# Reading an Interface One Mutation at a Time: a Minibinder for a YolD-like Protein

The target is a YolD-like protein from *Priestia koreensis*, and the binder is a 64-residue minibinder built mostly from three helices. All structures and outcomes here are computed: a structure prediction model judged how well each design binds, and nothing was tested in a lab.

Target sequence: MKKQMGRTMVKWQPFASLPTQYEGIRDLIEEKNKLPRPILSDYQKEEISRVLQEALETQKTVHFTYYKNGMDLNEMGEISKIDLHTNTIVFIDVFSYQNIHKVEDIIDVRFA

Starting design: QNIEELAIELLKRYVKKYGDSKKEMRKLYRIIMEEFAEQGISKDETFRFSSAWFLYWRRLRAQQ

Backbone model:
């Protein structure tokens, strides 16, 4: 399997097959290069809380980064609800789908 | 040659083959975000990609 290091600027050759074939090899890809869960400082947690609250109030689009399965993943959209009972948020992505995230998994939130 | 241009190029190729529905675009976007995470693409580049991708997709939808 060839390592995708990009010295030749391959025009998304790995992506050329992703739309139709990705499902069949996804499990193998997801097991590689897992990262530990980030440890956030108190400052970072406070900043996330501030931005989440402002995003909820303004309904402005944010870049939202969260930890899942050894990866730092990005979503783009709006914060629809912050549920303190379950310690979760409801995120409406730019495609209008609901996604629910645990607050403990949030790494970063920034306005777009 | 930059990340914004690459986003538009990838989206054009995908839309030509599979259309531009919300479902297909969300599926593609999530696959790309996982690939970026695995390749160690910076948050700055990821955000620039996402913004360009979304704006271009919105323009395509508005032309219909």
């Amino acid at each position: 399997m060839k390592k995708q290091m990009g010295r030749t600027m391959v025009k998304w050759q790995p992506f050329a097959s992703l739309p139709t074939q990705y499902e069949g090899i996804r499990d193998l890809i997801e097991e590689k290069n897992k990262l530990p869960r980030p440890i956030l400082s108190d400052y970072q947690k406070e900043e996330i809380s501030r931005v989440l609250q402002e995003a909820l109030e303004t309904q402005k689009t944010v870049h939202f980064t969260y930890y899942k399965n050894g990866m730092d993943l990005n979503e783009m959209g709006e914060i629809s609800k912050i549920d303190l009972h379950t310690n979760t948020i409801v995120f409406i992505d730019v495609f209008s789908y609901q996604n629910i995230h645990k607050v403990e998994d949030i790494i970063d939130v920034r306005f777009a | 040659q930059n990340i914004e241009e690459l986003a538009i190029e990838l989206l054009k190729r995908y839309v030509k083959k599979y259309g531009d529905s919300k479902k297909e675009m969300r599926k593609l976007y999530r696959i790309i975000m996982e690939e970026f995470a695995e390749q160690g693409i910076s948050k700055d580049e990821t955000f620039r990609f996402s913004s360009a991708w979304f704006l271009y997709w919105r323009r395509l939808r508005a032309q219909q």

The starting design has no reliable predicted placement on the target, so we cannot yet say which of its residues touch what. Each round changes one or more binder residues in the best design so far, and a change is kept only if the prediction improves. Try to answer each question before reading on.

## R13H, R26K and I31T

If the variant with R13H, R26K and I31T were made, would it lose grip on the target? No, its predicted grip stays about the same, and the starting design remains the best design so far.

Position 13 is on the binder's first helix, and 26 and 31 are on its second. Neither version has a trustworthy pose, so there are no contacts to compare. The tie says little about what these positions need.

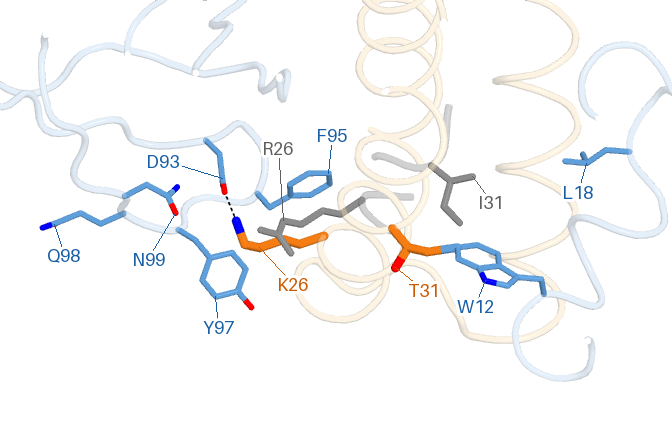
Close-up of R26K and I31T, with the old side chains gray, the new ones orange, and target residues including Trp12, Phe95 and Asn99 blue. Dashes in these pictures mark polar contacts in a single prediction; the text counts only contacts that most of the models share.

## K22R and F47H

Do K22R and F47H improve binding, or are they a liability? They improve predicted binding, and both are carried forward.

The binder now has a readable pose. Arg22, on helix 2, brushes the target's Phe95, Ser96 and Tyr97. His47, on helix 3, rests against the target's His63 and Arg110 and hydrogen-bonds to its Asn74. Histidine can form such a bond where phenylalanine's side chain cannot, which may help, but the round doesn't separate the two mutations.

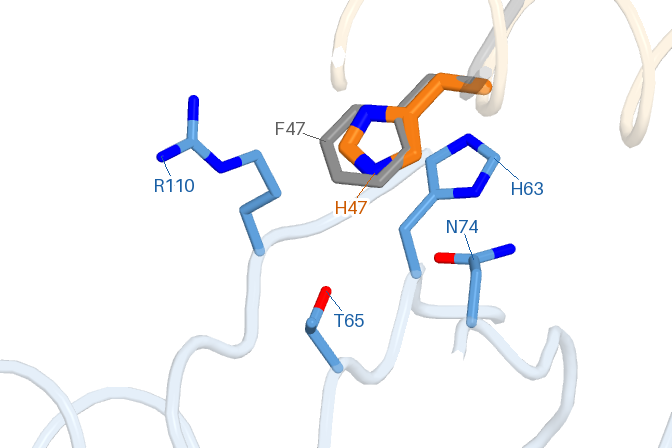
Close-up of F47H, with the target's His63, Thr65, Asn74 and Arg110.

## S51A

Is S51A harmful or helpful? Harmful, apparently: predicted binding gets plainly worse, and Ser51 stays.

Ser51, on helix 3, lightly touches the target's His63 and Met76. Alanine keeps only the touch on Met76. The likely cost is the serine's polar hydroxyl beside His63, though the whole pose also shifts, and Arg22 even gains a firmer contact with the target's Ser96.

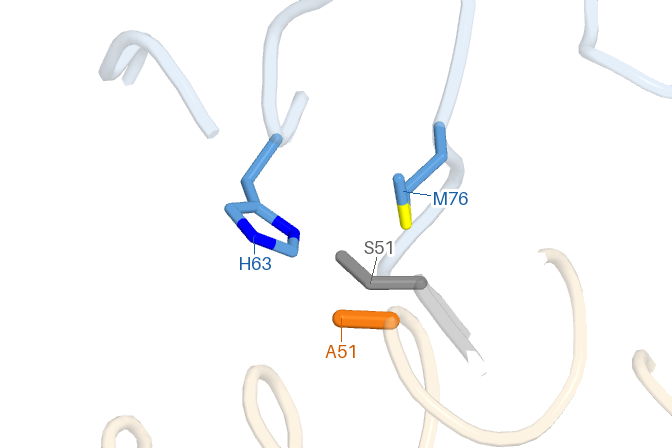
Close-up of S51A, with the target's His63 and Met76.

## L10I and R13A

Is the L10I and R13A pair a gain-of-affinity change? Yes, predicted affinity improves, and both mutations are kept.

Both sit on helix 1. Leu10 grazes the target's Phe15, while Ile10 settles against its Trp12. Arg13 grazes the target's Gln13, while Ala13 touches Phe15 instead. Swapping a charged side chain for a small nonpolar one probably suits this greasy patch. Still, the mutations come together and the pose moves, bringing new contacts from Ile3, Arg22 and Glu38.

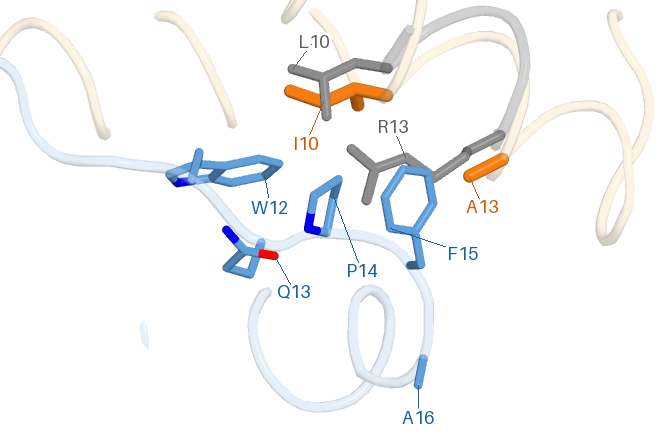
Close-up of L10I and R13A, with the target's Trp12, Gln13, Pro14, Phe15 and Ala16.

## K43R

If the binder carried K43R, would its binding to the target get stronger? Yes, it is predicted to get stronger, and Arg43 joins the best design so far.

Lys43, on helix 3, lies against the target's Asp108 and forms a salt bridge with it, close to the like-charged Arg110. Arg43 keeps its place beside both, but the salt bridge is no longer seen. Contacts from Ile3, Tyr18 and Glu35 also disappear as the pose shifts. The contacts don't explain this gain.

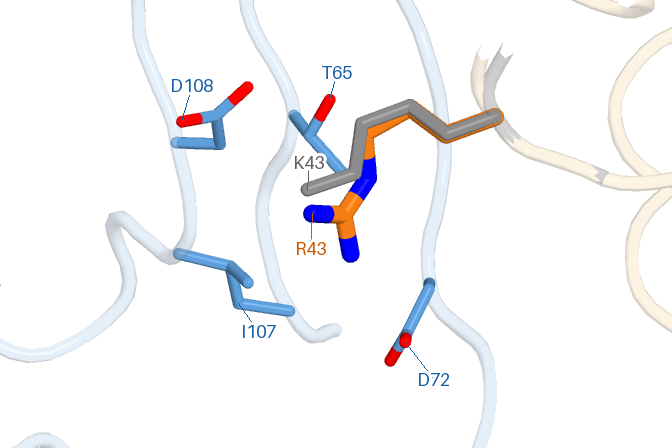
Close-up of K43R, with the old binder laid onto the new pose and the target's Thr65, Asp72, Ile107 and Asp108.

## E35I

Comparing E35I with the best design so far, has binding to the target improved? Yes, predicted binding has improved, and Ile35 is kept.

Glu35, on helix 2, has no lasting contact with the target. Ile35 nestles against the target's Phe15 and Tyr22. A nonpolar side chain probably fits these aromatic neighbors better than a charged one. The pose shifts as well, with Leu6 now reaching the target's Trp12 and Tyr14 its Pro19.

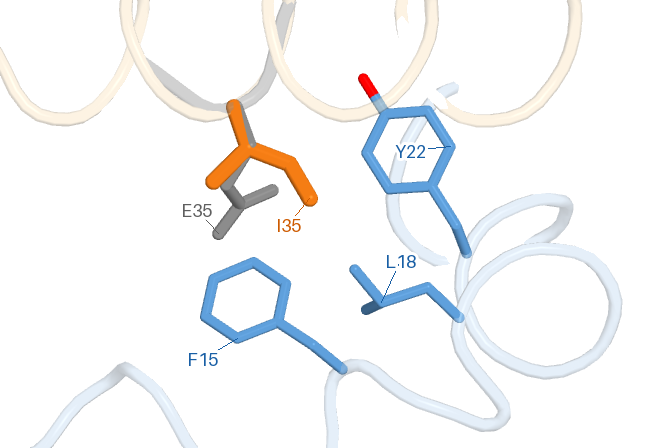
Close-up of E35I, with the old binder laid onto the new pose and the target's Phe15, Leu18 and Tyr22.

## I3V, R26G and R30P

If the variant with I3V, R26G and R30P were made, would it lose grip on the target? Yes, its predicted grip loosens by a large margin, and none of the three is kept.

Position 3, on helix 1, has no steady contact either way. On helix 2, Arg26 does a great deal: it forms a salt bridge with the target's Asp93, hydrogen-bonds to its Asn99 and lies along its Phe95 and Tyr97. Gly26 only skims the two aromatics. Arg30 loses its salt bridge with the target's Glu75 when it becomes proline. Losing two charged side chains beside acidic partners is a reasonable explanation, though proline can also disturb a helix, and the pose does shift.

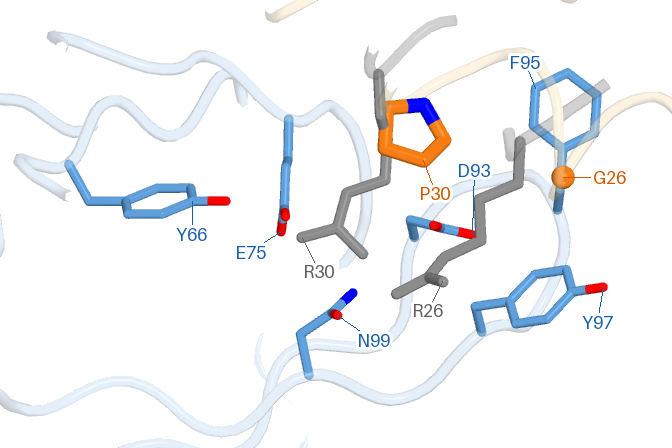
Close-up of R26G and R30P, with the target's Tyr66, Glu75, Asp93, Phe95, Tyr97 and Asn99.

## L6R, I10M and S50M

Do L6R, I10M and S50M improve binding, or are they a liability? They're a liability: predicted binding falls severely, and all three are dropped.

In the best design so far, Leu6 and Ile10 on helix 1 sit against the target's Trp12 and Phe15, and Ser50 on helix 3 hydrogen-bonds to its Asn74. The variant has no dependable pose, so its new contacts can't be read. A charged arginine in place of Leu6 seems a poor match for Trp12, but the mutations can't be judged separately.

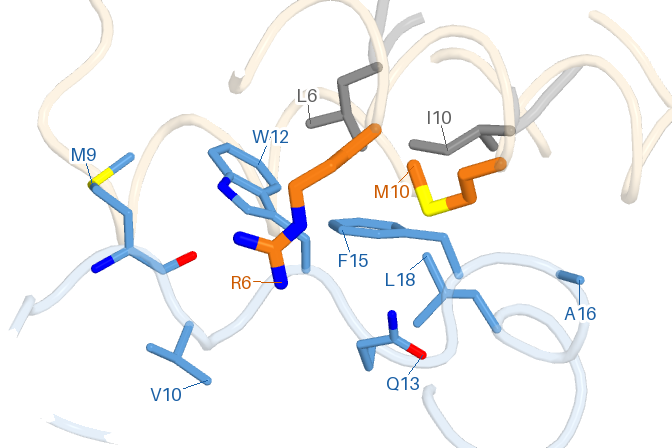
Close-up of L6R and I10M, with the variant laid onto the earlier design's pose and target residues including Trp12, Phe15 and Leu18.

## E38K

Is E38K harmful or helpful? Helpful, apparently: predicted binding improves, and Lys38 is carried forward.

Glu38, near the end of helix 2, rests on the target's Ile29 and Asn33 and hydrogen-bonds to Asn33. Lys38 gives up Asn33 but keeps Ile29 and adds Met71. Lysine's long carbon chain can lie along such nonpolar residues, which may contribute. Elsewhere Leu6 and Ile32 lose contacts, so the gain is only partly explained.

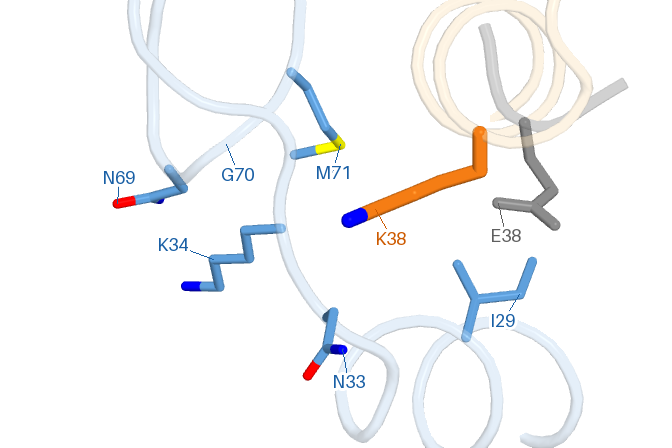
Close-up of E38K, with the target's Ile29, Asn33, Lys34, Asn69, Gly70 and Met71.

## Y14L, H47F and W57Y

Is the combination of Y14L, H47F and W57Y a gain-of-affinity change? No, it sharply reduces predicted affinity, and the best design so far is unchanged.

On helix 1, Tyr14 sits against the target's Pro19, while Leu14 turns up against Phe15. On helix 3, Phe47 stays beside the target's His63 and Arg110 but loses the hydrogen bond to Asn74. Tyr57 still meets the target's Phe95, as Trp57 does. Both Y14L and W57Y trim aromatic surface, which may hurt, but no single mutation can be blamed. New polar contacts from Arg30 and Arg43 don't rescue the variant.

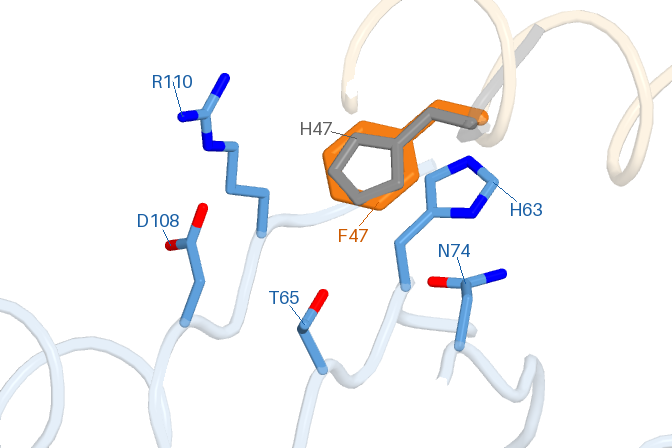
Close-up of H47F, with the target's His63, Thr65, Asn74, Asp108 and Arg110.

## Q1L and K23M

If the binder carried Q1L and K23M, would its binding to the target get stronger? No, predicted binding would stay about the same, so neither is adopted.

Gln1, in the loop at the start of the chain, only grazes the target's Val10, and Leu1 loses even that. On helix 2, residue 23 skims the target's Tyr97 as lysine or methionine. Side chains with so little contact probably have little influence.

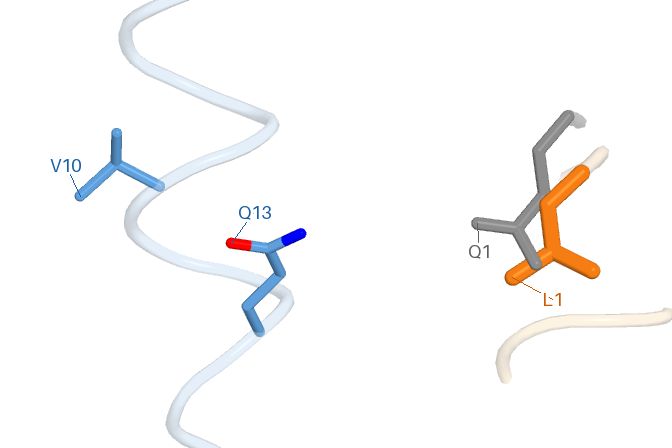
Close-up of Q1L, with the target's Val10 and Gln13.

## R30L and I41Y

Comparing the R30L and I41Y version with the best design so far, has binding to the target improved? No, predicted binding has plainly declined, and both mutations are left out.

Arg30, on helix 2, sits uncomfortably near the target's like-charged Lys68. Leu30 escapes that but ends up against the target's Glu75, where a nonpolar side chain cannot answer the negative charge. That may be part of the cost. In the loop before helix 3, Tyr41 swaps a light touch on the target's Gly6 for equally light ones on Arg7, Val10 and Trp12. The pose shifts, and the two effects stay tangled.

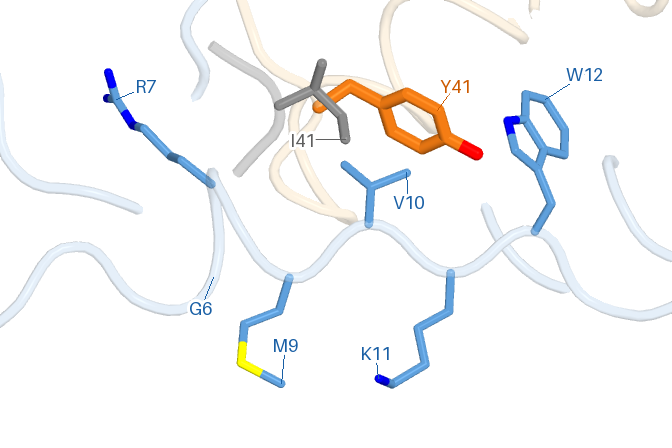
Close-up of I41Y, with the target's Gly6, Arg7, Met9, Val10, Lys11 and Trp12.

## K23R, M25V and Q39L

If the variant with K23R, M25V and Q39L were made, would it lose grip on the target? No, its predicted grip tightens, and all three mutations are kept.

All are on helix 2, yet their own contacts barely change. Arg23 still skims the target's Tyr97, Val25 still rests on its Phe95, and Leu39 gives up faint touches on Met5 and Gly6. The new contacts come from unmutated neighbors: Glu34 hydrogen-bonds to the target's Tyr22, and Ile35 reaches its Leu18. Whether these cause the gain is unclear.

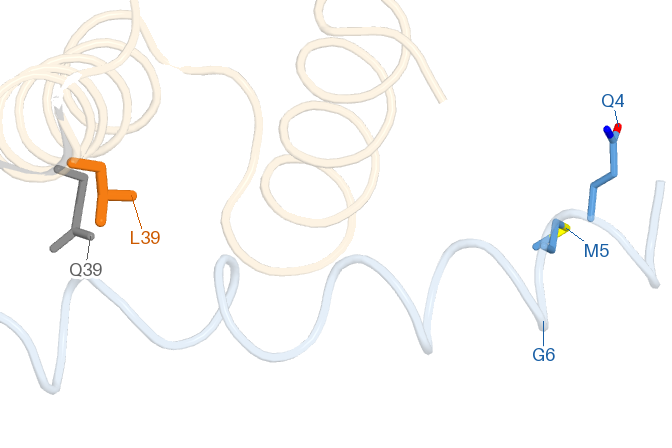
Close-up of Q39L, with the target's Gln4, Met5 and Gly6.

## R26N

Does R26N improve binding, or is it a liability? It's a liability, with a large predicted loss, so Arg26 stays.

This time position 26 changes alone. Asn26 still lies against the target's Phe95 and Tyr97, but the salt bridge with Asp93 and the hydrogen bond to Asn99 are gone. Asparagine is shorter and uncharged, which probably accounts for much of the loss. Arg30 forms new salt bridges with the target's Glu75 and Asp93, but they don't make up for it.

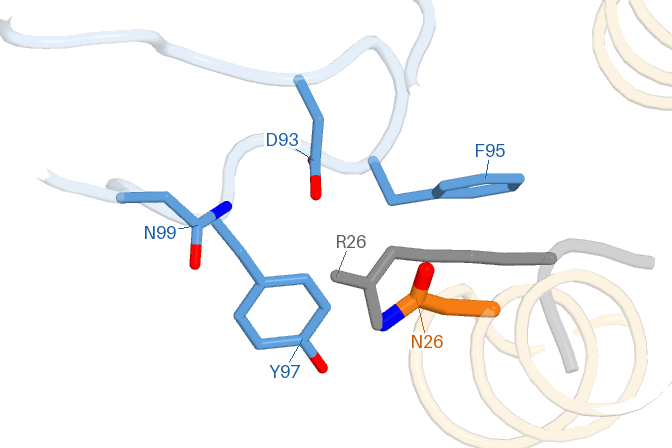
Close-up of R26N, with the target's Asp93, Phe95, Tyr97 and Asn99.

## E9I and E34M

Are E9I and E34M harmful or helpful? Neither, apparently: predicted binding is about the same, and the best design so far stands.

On helix 1, Ile9 loses a faint touch on the target's Trp12. On helix 2, Met34 keeps contact with the target's Met71 but loses Glu34's hydrogen bond to Tyr22 and salt bridge with the target's Arg26. Ile10, Tyr14 and Leu28 lose contacts too. That list suggests a decline, so the contacts don't explain the tie.

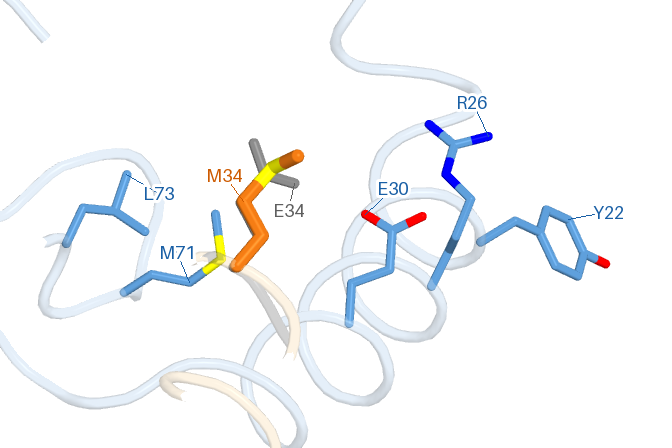
Close-up of E34M, with the target's Tyr22, Arg26, Glu30, Met71 and Leu73.

## N2S and H47F

Is the N2S and H47F pair a gain-of-affinity change? No, predicted affinity is essentially unchanged, and neither mutation is adopted.

Residue 2, in the opening loop, has no steady contact as either asparagine or serine. Phe47 keeps its place by the target's His63 and Arg110 but loses the hydrogen bond to Asn74, and Tyr29 and Ser50 lose theirs to the same residue. Meanwhile Arg43 and Asp44 form salt bridges with the target's Asp108 and Arg110. These charge pairs may offset the lost hydrogen bonds.

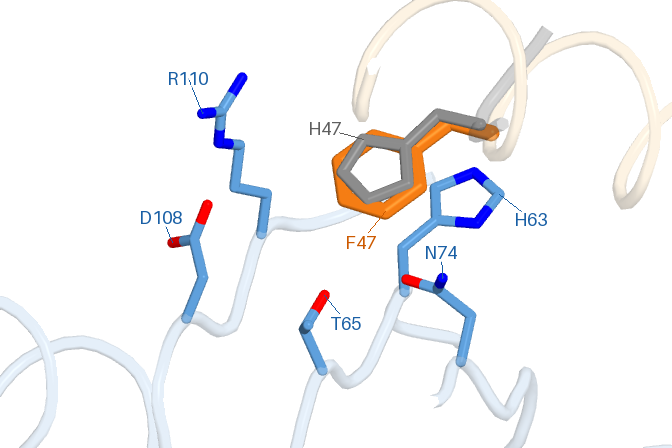
Close-up of H47F, with the target's His63, Thr65, Asn74, Asp108 and Arg110.

## The best design overall

The best design overall is the one that took on K23R, M25V and Q39L. It is predicted to bind far better than the starting design, with a confident computed interface.

Final design: QNIEELAIEILKAYVKKYGDSRREVRKLYRIIMEIFAKLGISRDETHRFSSAWFLYWRRLRAQQ

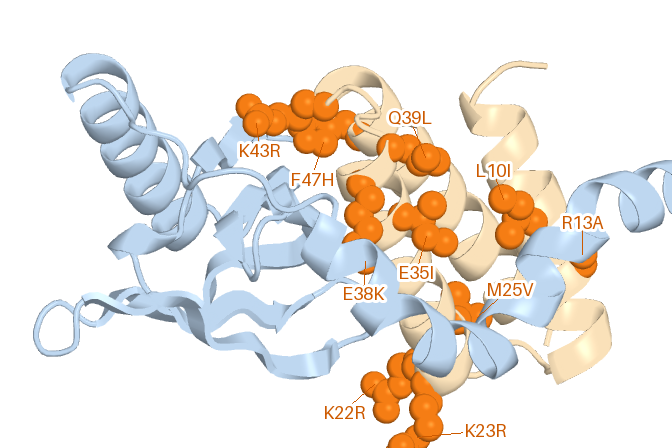
The whole final complex, with the target pale blue, the binder pale orange, and side chains that differ from the start shown as orange spheres.

## What this target wants from a binder

The predictions favor a long, positively charged side chain at position 26, in reach of the target's Asp93 and Asn99 and lying along Phe95 and Tyr97. Arginine fills that role, and replacing it with asparagine alone is very costly. Arginine also looks preferable at position 30, near Glu75, though both replacements there were tested alongside other mutations.

Against the target's Trp12, Phe15, Pro19 and Tyr22, they favor nonpolar or aromatic side chains. Isoleucine at 35 has the clearest support. Leu6, Ile10 and Tyr14 fit the same pattern, with less certainty because their replacements came in groups.

On helix 3, a small polar serine at 51 suits the spot near His63. Position 47 accepts histidine or phenylalanine in at least one setting, so its hydrogen bond to Asn74 seems useful but not essential. Arginine at 43 and lysine at 38 are each favored over what they replaced, though the contacts don't fully say why.

What should a designer avoid? Chiefly, removing the charge at 26, and probably placing a charge against the Trp12 patch or trimming aromatic residues at 14 and 57. Positions 1, 2 and 23 barely meet the target, and changes there are likely to matter less.